# Side-chain replacements in a minibinder against a Wenyingzhuangia DinB-like protein

The starting design was a 90-residue minibinder that rested mainly through its fourth and fifth helices on a largely helical face of its target, a DinB-like domain-containing protein from Wenyingzhuangia. Every structure and binding outcome described here was computed, not measured.

Target sequence: MIYTIVENLQKGRSLLVDISQEQYCDKSIPPYYSSIGGHMRHILDMFHCVFSGYQNGRVDLTKRERNINVETFPSYATAYLDSIVQHLLNLEESDLSRTIQVVDDLGNGCCTVDSTLGAILAQAQSHTIHHYATIGYMLHHLGVTLKDDSFGLNPTTPKVLKY

Starting binder sequence: GPREEFVKKLMQFKDASDEEKQEIIEELREFVKENFEDEEEKEKLLEALDELEKRREKGKNFGDLYDVYYLVQAALGPEGYNEFIKKINQ

Predicted complex (target, then binder):
Amino acid sequence: MIYTIVENLQKGRSLLVDISQEQYCDKSIPPYYSSIGGHMRHILDMFHCVFSGYQNGRVDLTKRERNINVETFPSYATAYLDSIVQHLLNLEESDLSRTIQVVDDLGNGCCTVDSTLGAILAQAQSHTIHHYATIGYMLHHLGVTLKDDSFGLNPTTPKVLKY
Amino acid sequence: GPREEFVKKLMQFKDASDEEKQEIIEELREFVKENFEDEEEKEKLLEALDELEKRREKGKNFGDLYDVYYLVQAALGPEGYNEFIKKINQ
């Protein structure tokens, strides 16, 4: 599990080293007018929430860092990603069964649910894949060709339909 | 050189106690002022140290490792940073 998550994050790192700041910050693409930088920050903030809280037994997904520099500058995002990878590599397999409480806003204020570190990391992995599909669409729309073509060449438009 | 020495001091920061961390930030700030000549580079490093200090004063559960890696990247440039990360990940 851990190495699979790290490998998937490294695909995002390949994007960050190849992309220009103008491409990273572009918000012209319908229908959401979001930026690739915004999507990268959403991915990385979720992992940051996990590593900020799991040792205290409490992961608060409602307290995202939202550092504007991460979504503005690929260099900031690279350092952020690398710090998250280091936290992942410092985990032991036995850490994954560690119990935690997860705080999230499920539509009517904050809810607290019992979970494990492994479960929330699997959720963060799925969250990452979802954002990568959107980023892949945005790269295609912008006509961006990356030096490393292993990143998201088969984009799936996320179904942003209500669940 | 001064860049490598800056990174060495920064790695001491990473492992230091909370009280020592504030002292090391001041030492790093003075080191940049005394040992770096390019004004744009000095301004970039001093600004990054100010952001690290500001996040620490707000406290809380923000990870110092993120700011450390950004400062390493600012000091060494992209290629030096990537070599540093490779060594750390070995």

Binder helix 4 lay across target His48 and the stretch from Ser75 to His87. Helix 5 met target Arg13 and Asp82, and helix 3 reached the loop residue Glu65. Each trial altered the incumbent, the best design up to that point, and was compared with it.

## Trial 1: G63K+Y66L+Y69R

In binder helix 4, Gly63 grazed target His48. Tyr66 hydrogen-bonded to target Asn67 and packed against Tyr76, Ala79 and Tyr80, while Tyr69 covered target Ala79, Asp82 and Ser83. Together, the replacements were a large loss for predicted binding. No reliable pose emerged, and no single replacement could be blamed.

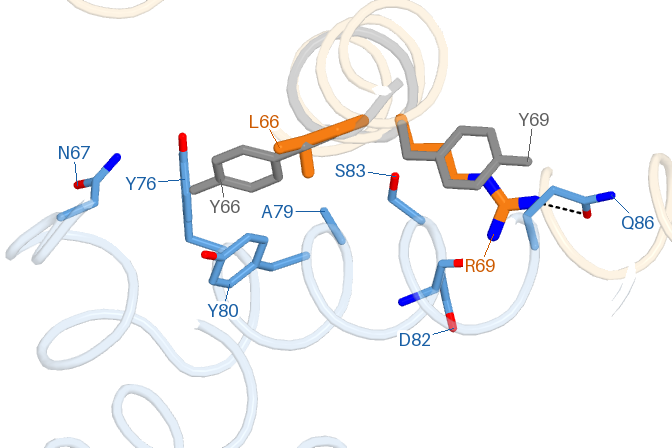
Y66L and Y69R near target Tyr76, Ala79, Tyr80 and Asp82, with old side chains gray, new ones orange and target residues blue. Each close-up shows one of several predicted models, with close polar atoms joined by dashes; the text follows the consensus of the predictions, so the two can differ.

## Trial 2: F62L+Y69P+N82D

Binder Phe62 rested on target His48, Tyr69 lay over target Ala79, Asp82 and Ser83, and Asn82 in helix 5 hydrogen-bonded to target Arg13. With these replacements, the binder was predicted to hold the target far less firmly. Its placement became uncertain. Proline may have disrupted helix 4, although its effect was not isolated.

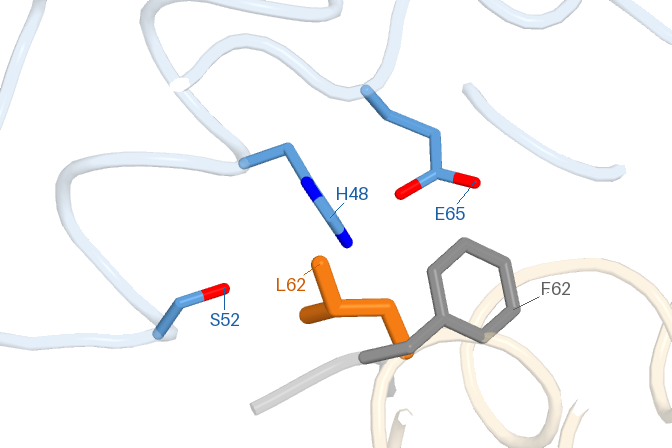
F62L beside target His48, Ser52 and Glu65.

## Trial 3: Y81K

Binder Tyr81, in helix 5, packed against and hydrogen-bonded to target Asp82. Lysine severely undermined the modelled interaction, leaving no dependable pose. A flexible positive side chain apparently could not substitute for the phenol, even beside an acid.

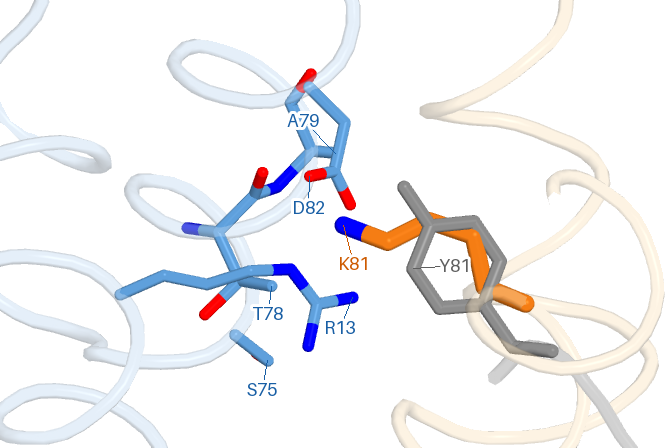
Y81K, overlaid on the earlier pose, near target Thr78, Ala79 and Asp82.

## Trial 4: Y66I

Binder Tyr66 bridged target Asn67 and the patch formed by Tyr76, Ala79 and Tyr80. The computed verdict on Y66I was an improved binder, which became the incumbent. Isoleucine kept the packing on target Tyr76 and Tyr80 but gave up the other contacts. Binder Arg55 also lost its salt bridge to target Glu65, and Leu65 its contact with target His87. A compact hydrophobe may have fitted the aromatic patch better, though the contacts alone did not explain the gain.

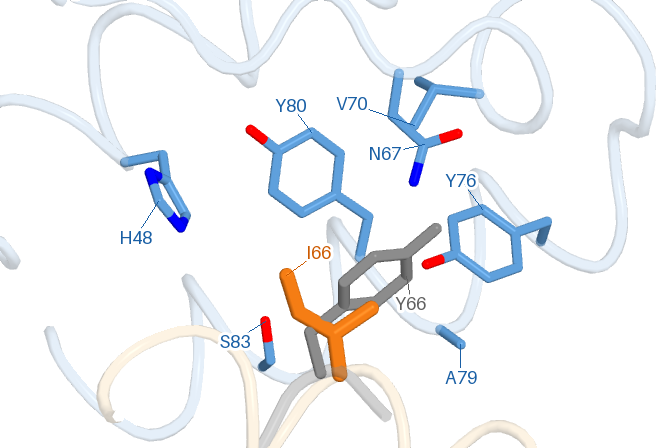
Y66I among target Asn67, Tyr76, Ala79 and Tyr80.

## Trial 5: Q73N

Binder Gln73, in helix 4, packed on target Ser75 and hydrogen-bonded to its backbone. The Q73N variant underperformed the incumbent in predicted binding. Asparagine made no lasting contact, although binder Tyr70 now touched target Ser75. One methylene shorter, the amide probably could not reach.

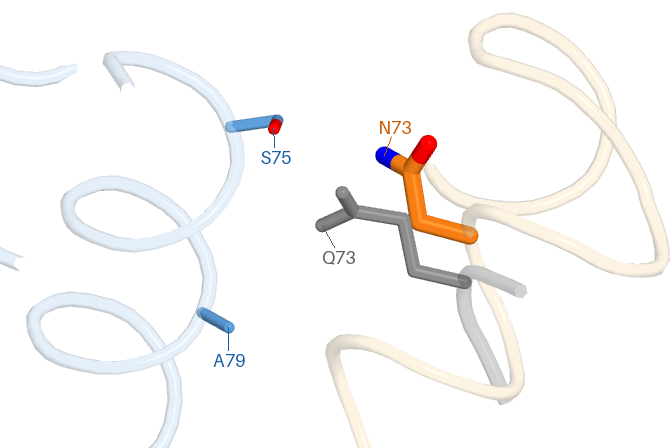
Q73N near target Ser75 and Ala79.

## Trial 6: N82Y

Binder Asn82 hydrogen-bonded to target Arg13. Introducing tyrosine loosened the incumbent's modelled grip. The ring only brushed that arginine. Binder Arg55 gained bonds to target Glu65 and Tyr76, and Tyr69 reached target Gln86, but these apparently did not compensate for losing a well-placed amide.

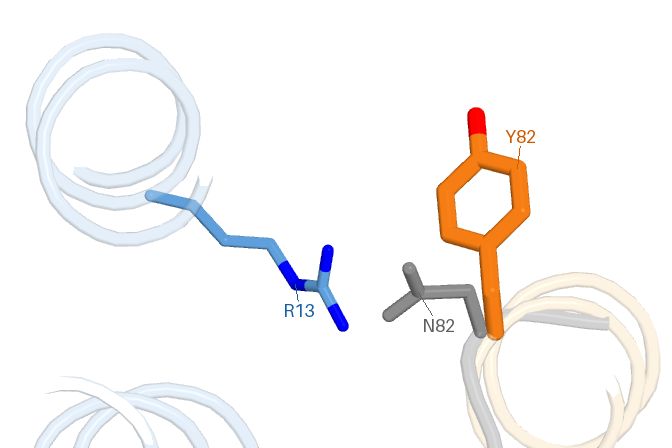
N82Y beside target Arg13.

## Trial 7: K60Y+F62Y+I66D

Binder Lys60, in a loop, formed a salt bridge with target Glu65. Phe62 now touched target His48, Phe51, Ser52 and His87, and Ile66 sat on target Tyr76 and Tyr80. The combination amounted to a loss for predicted binding. Binder Tyr60 scarcely reached target Glu65, Tyr62 kept only target His48 and Ser52, and Asp66 only target Tyr80. Both the missing salt bridge and a charge on the aromatic patch were plausible costs.

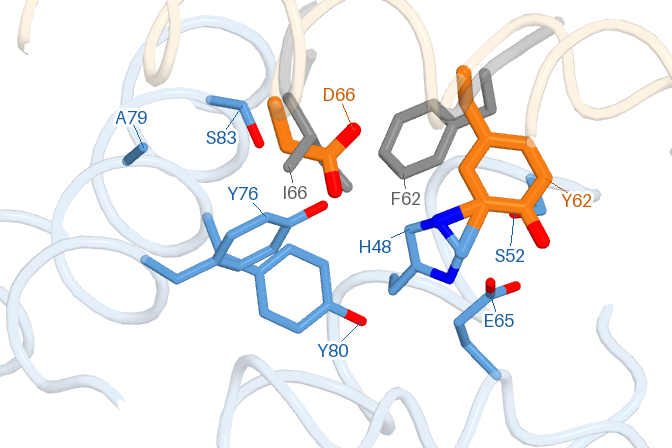
F62Y and I66D near target His48, Ser52, Tyr76 and Tyr80.

## Trial 8: I88V

Binder Ile88, late in helix 5, lightly touched target Gln86. With valine, the binder was predicted to hold the target more firmly, and I88V was carried forward. The local contact remained marginal, while distant binder Arg55 gained a hydrogen bond to target Tyr76. No clear local explanation emerged.

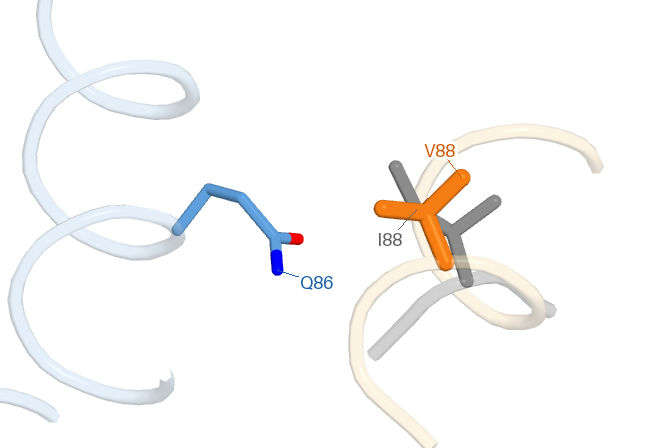
I88V beside target Gln86.

## Trial 9: I66M+Y81E+I85R

Binder Ile66 lay on target Tyr76 and Tyr80, while Tyr81 and Ile85 in helix 5 both engaged target Asp82. These replacements greatly weakened the computed interaction, and no credible pose remained. Glutamate could have repelled target Asp82, but the individual effects were inseparable.

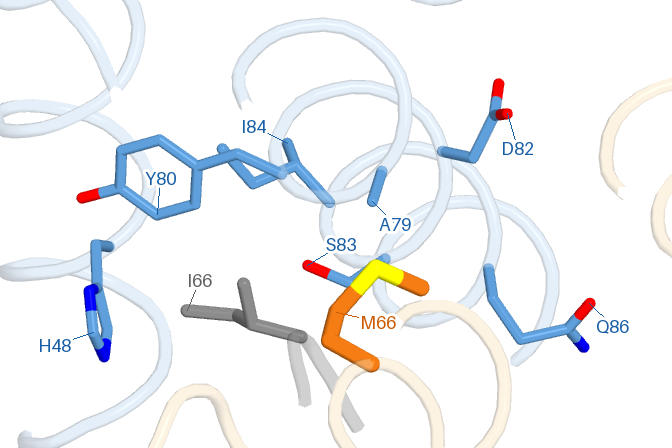
I66M, overlaid on the earlier pose, near target His48, Ala79, Tyr80 and Ser83.

## Trial 10: Y81F

This replacement removed only the hydroxyl from binder Tyr81, the hydrogen-bonding and packing partner of target Asp82. The prediction was a severely impaired binder, without a reliable pose. The ring alone was insufficient, suggesting that the hydroxyl's bond to the carboxylate anchored the interface.

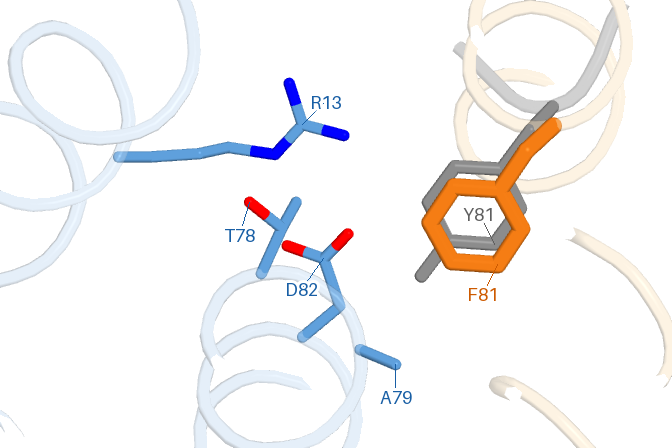
Y81F near target Arg13, Thr78, Ala79 and Asp82.

## Trial 11: E51M+F62A+Y69F

Binder Glu51, in helix 3, had no persistent target contact. Phe62 at this stage packed on target His48, and Tyr69 on target Ala79, Asp82 and Ser83. The variant outperformed the incumbent in predicted binding and succeeded it.

Binder Met51 reached target Tyr76. Ala62 packed on target Ser52 and made a backbone hydrogen bond to His87, while Phe69 added target Gln86 to the tyrosine's contacts. Binder Val88, through its backbone, and Asn89 also gained hydrogen bonds to target Gln86. Added nonpolar packing and less bulk at position 62 may have allowed closer seating, but the credit belonged to the set.

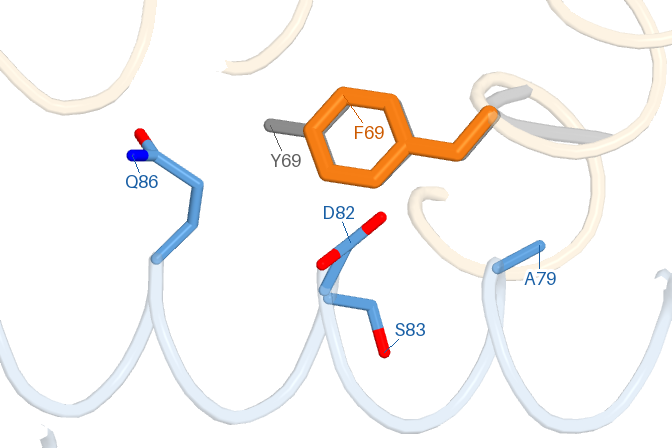
Y69F against target Ala79, Asp82, Ser83 and Gln86.

## Trial 12: R55K

Binder Arg55, in helix 3, now formed a salt bridge with target Glu65 and a hydrogen bond with Tyr76. Substituting lysine slackened the predicted grip. The bond to target Tyr76 survived, but the salt bridge disappeared, as did the bond from binder Ala62 to target His87. Arginine's longer, branched end probably spanned both partners more readily.

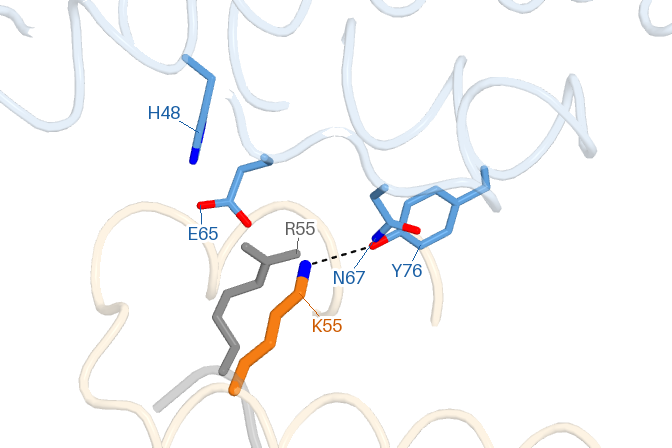
R55K near target Glu65, Asn67 and Tyr76.

## Trial 13: R55E+I85Q+N89L

Binder Arg55 engaged target Glu65 and Tyr76, and Ile85 packed on target Asp82. Asn89, in helix 5, hydrogen-bonded to target Gln86 and touched Leu89. The set was a heavy loss for modelled binding.

Binder Glu55 faced the like charge of target Glu65, Gln85 still packed on target Asp82, and the new leucine only skimmed the asparagine's partners. Binder Ala62 lost its contacts and Phe69 left target Gln86, although Tyr70 gained target Ser75. Repulsion and lost hydrogen bonds probably both contributed.

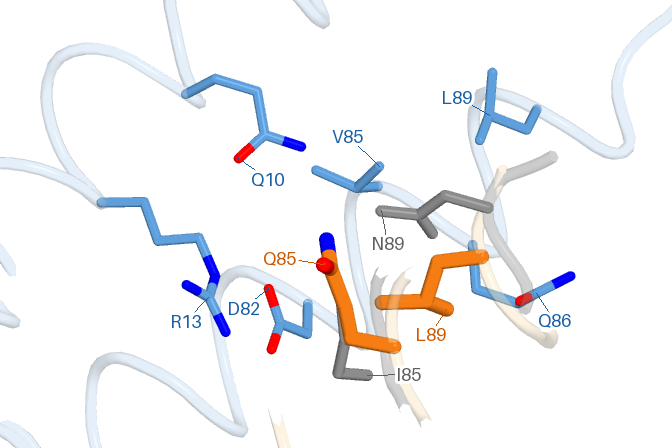
I85Q and N89L near target Asp82, Gln86 and Leu89.

## Trial 14: I66S+Y81R+V88T

Binder Ile66 covered target Tyr76 and Tyr80, Tyr81 bonded to target Asp82, and Val88 met target Gln86 through packing and a backbone hydrogen bond. With these replacements, the predicted hold was far weaker and no trustworthy pose was found. Losing binder Tyr81 may have sufficed, given the earlier single replacements there.

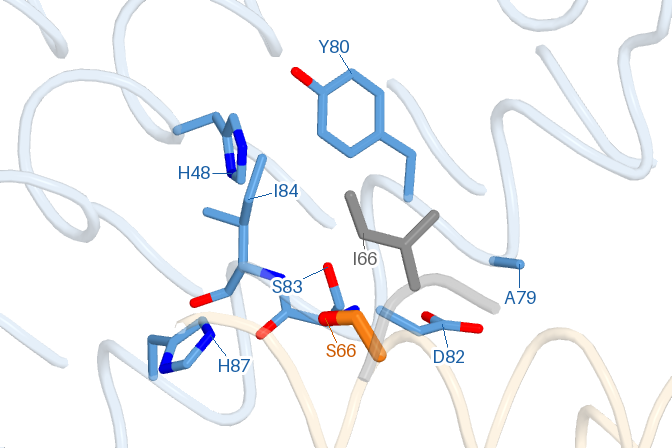
I66S, overlaid on the earlier pose, near target His48, Ala79, Tyr80 and Ser83.

## Trial 15: L65H+F69L+N82R

In binder helix 4, Leu65 packed on target Ser83 and Gln86, and Phe69 on those residues plus Ala79 and Asp82. Binder Asn82 bonded to target Arg13. The replacements badly undermined the modelled interaction.

The pose shifted, bringing binder His65 onto target His48 and Glu65. Binder Leu69 only grazed target Ala79 and Ser83, and Arg82 found no stable partner. Binder Arg55 traded its polar bonds for packing on target Asn67 and Ile68, Met51 reached target Phe73, and Ala62 left target Ser52. Poorer central packing and a positive charge near target Arg13 may have displaced the binder.

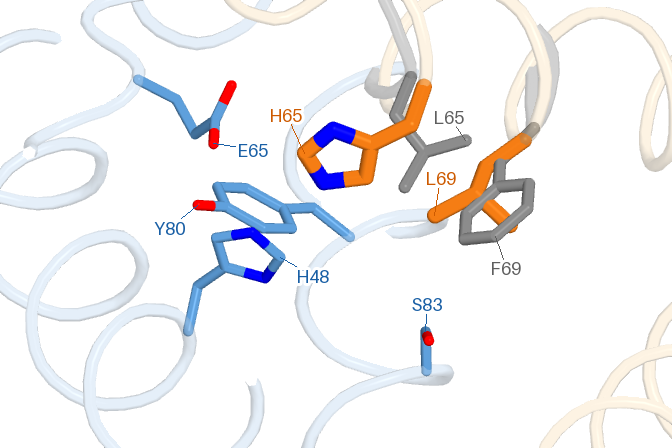
L65H and F69L, with the old binder overlaid on the new pose, near target His48, Glu65, Tyr80 and Ser83.

## Trial 16: I85P

Binder Ile85 packed on target Asp82 from within helix 5. The computed verdict on proline was a greatly impaired binder. Pro85 made no steady contact, binder Tyr81 lost its packing on target Asp82, and binder Val88 and Asn89 lost their bonds to target Gln86. Binder Lys86 moved against target Asp82 and near the like-charged Arg13. Proline, which lacks a backbone amide hydrogen, probably distorted the helix.

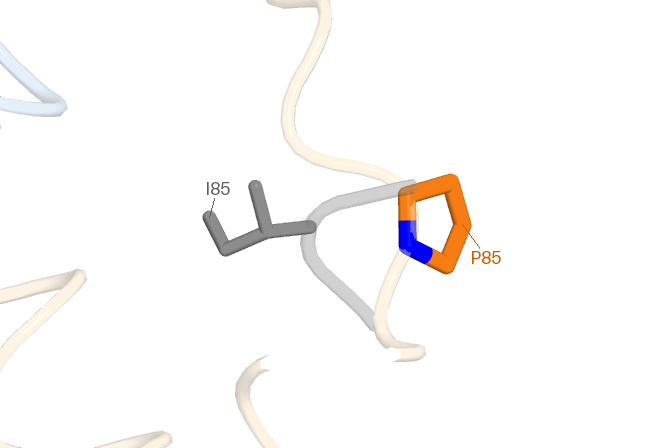
I85P, with the old binder overlaid on the new pose and no target residue near enough to draw.

## Trial 17: I66Y

This replacement restored the starting tyrosine where binder Ile66 packed on target Tyr76 and Tyr80. The variant fell short of the incumbent in predicted binding. Tyrosine kept that packing and regained the bond to target Asn67, and binder Leu65 touched target His87 again, but Ala62 lost its backbone bond to that histidine. Isoleucine was thus preferred in both backgrounds, suggesting that fit mattered more than the bond to Asn67.

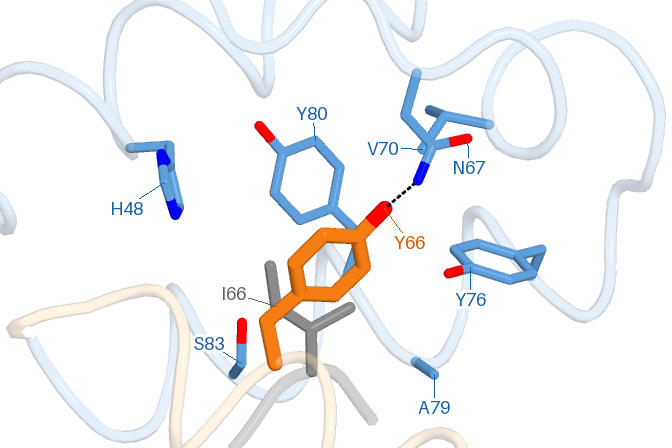
I66Y among target Asn67, Tyr76, Ala79 and Tyr80.

## The final design and the target's preferences

The best design came from trial 11 and carried E51M+F62A+Y66I+Y69F+I88V. Its predicted binding was far better than that of the starting design, and its interface was modelled with confidence.

Final binder sequence: GPREEFVKKLMQFKDASDEEKQEIIEELREFVKENFEDEEEKEKLLEALDMLEKRREKGKNAGDLIDVFYLVQAALGPEGYNEFIKKVNQ

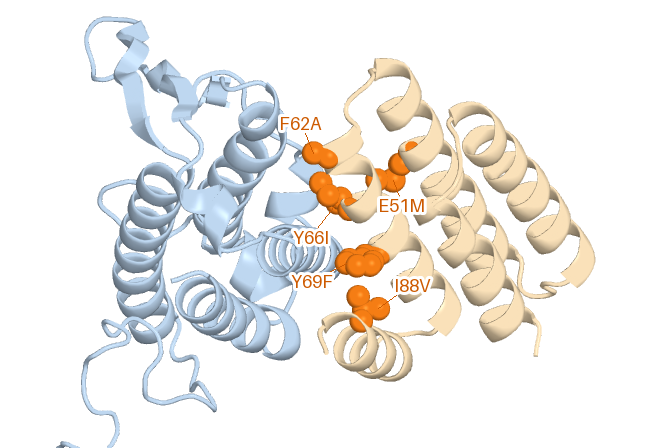
The final complex, with the target pale blue, the binder pale orange and side chains differing from the start as orange spheres.

The predictions most strongly favored tyrosine at binder position 81, bonded to target Asp82, with Ile85 packing alongside in an unbroken helix. They preferred compact, hydrophobic Ile66 against target Tyr76 and Tyr80. Binder Leu65 and Phe69 covered the surface around target Ser83 and Gln86, although Phe69, Met51 and the small Ala62 were supported only as a group. Val88 was favored for unclear reasons.

Around this core, the predictions favored polar side chains of suitable reach: binder Arg55 for target Glu65 and Tyr76, Gln73 for the target Ser75 backbone, and Asn82 for target Arg13. Binder Asn89 added a bond to target Gln86 but was never tested alone. They disfavored replacing binder Tyr81, shortening the side chains at 55 or 73, placing tyrosine at 66 or 82, and putting proline in an interface helix. On weaker evidence from combined replacements, they also disfavored like charges facing target Glu65, Asp82 or Arg13.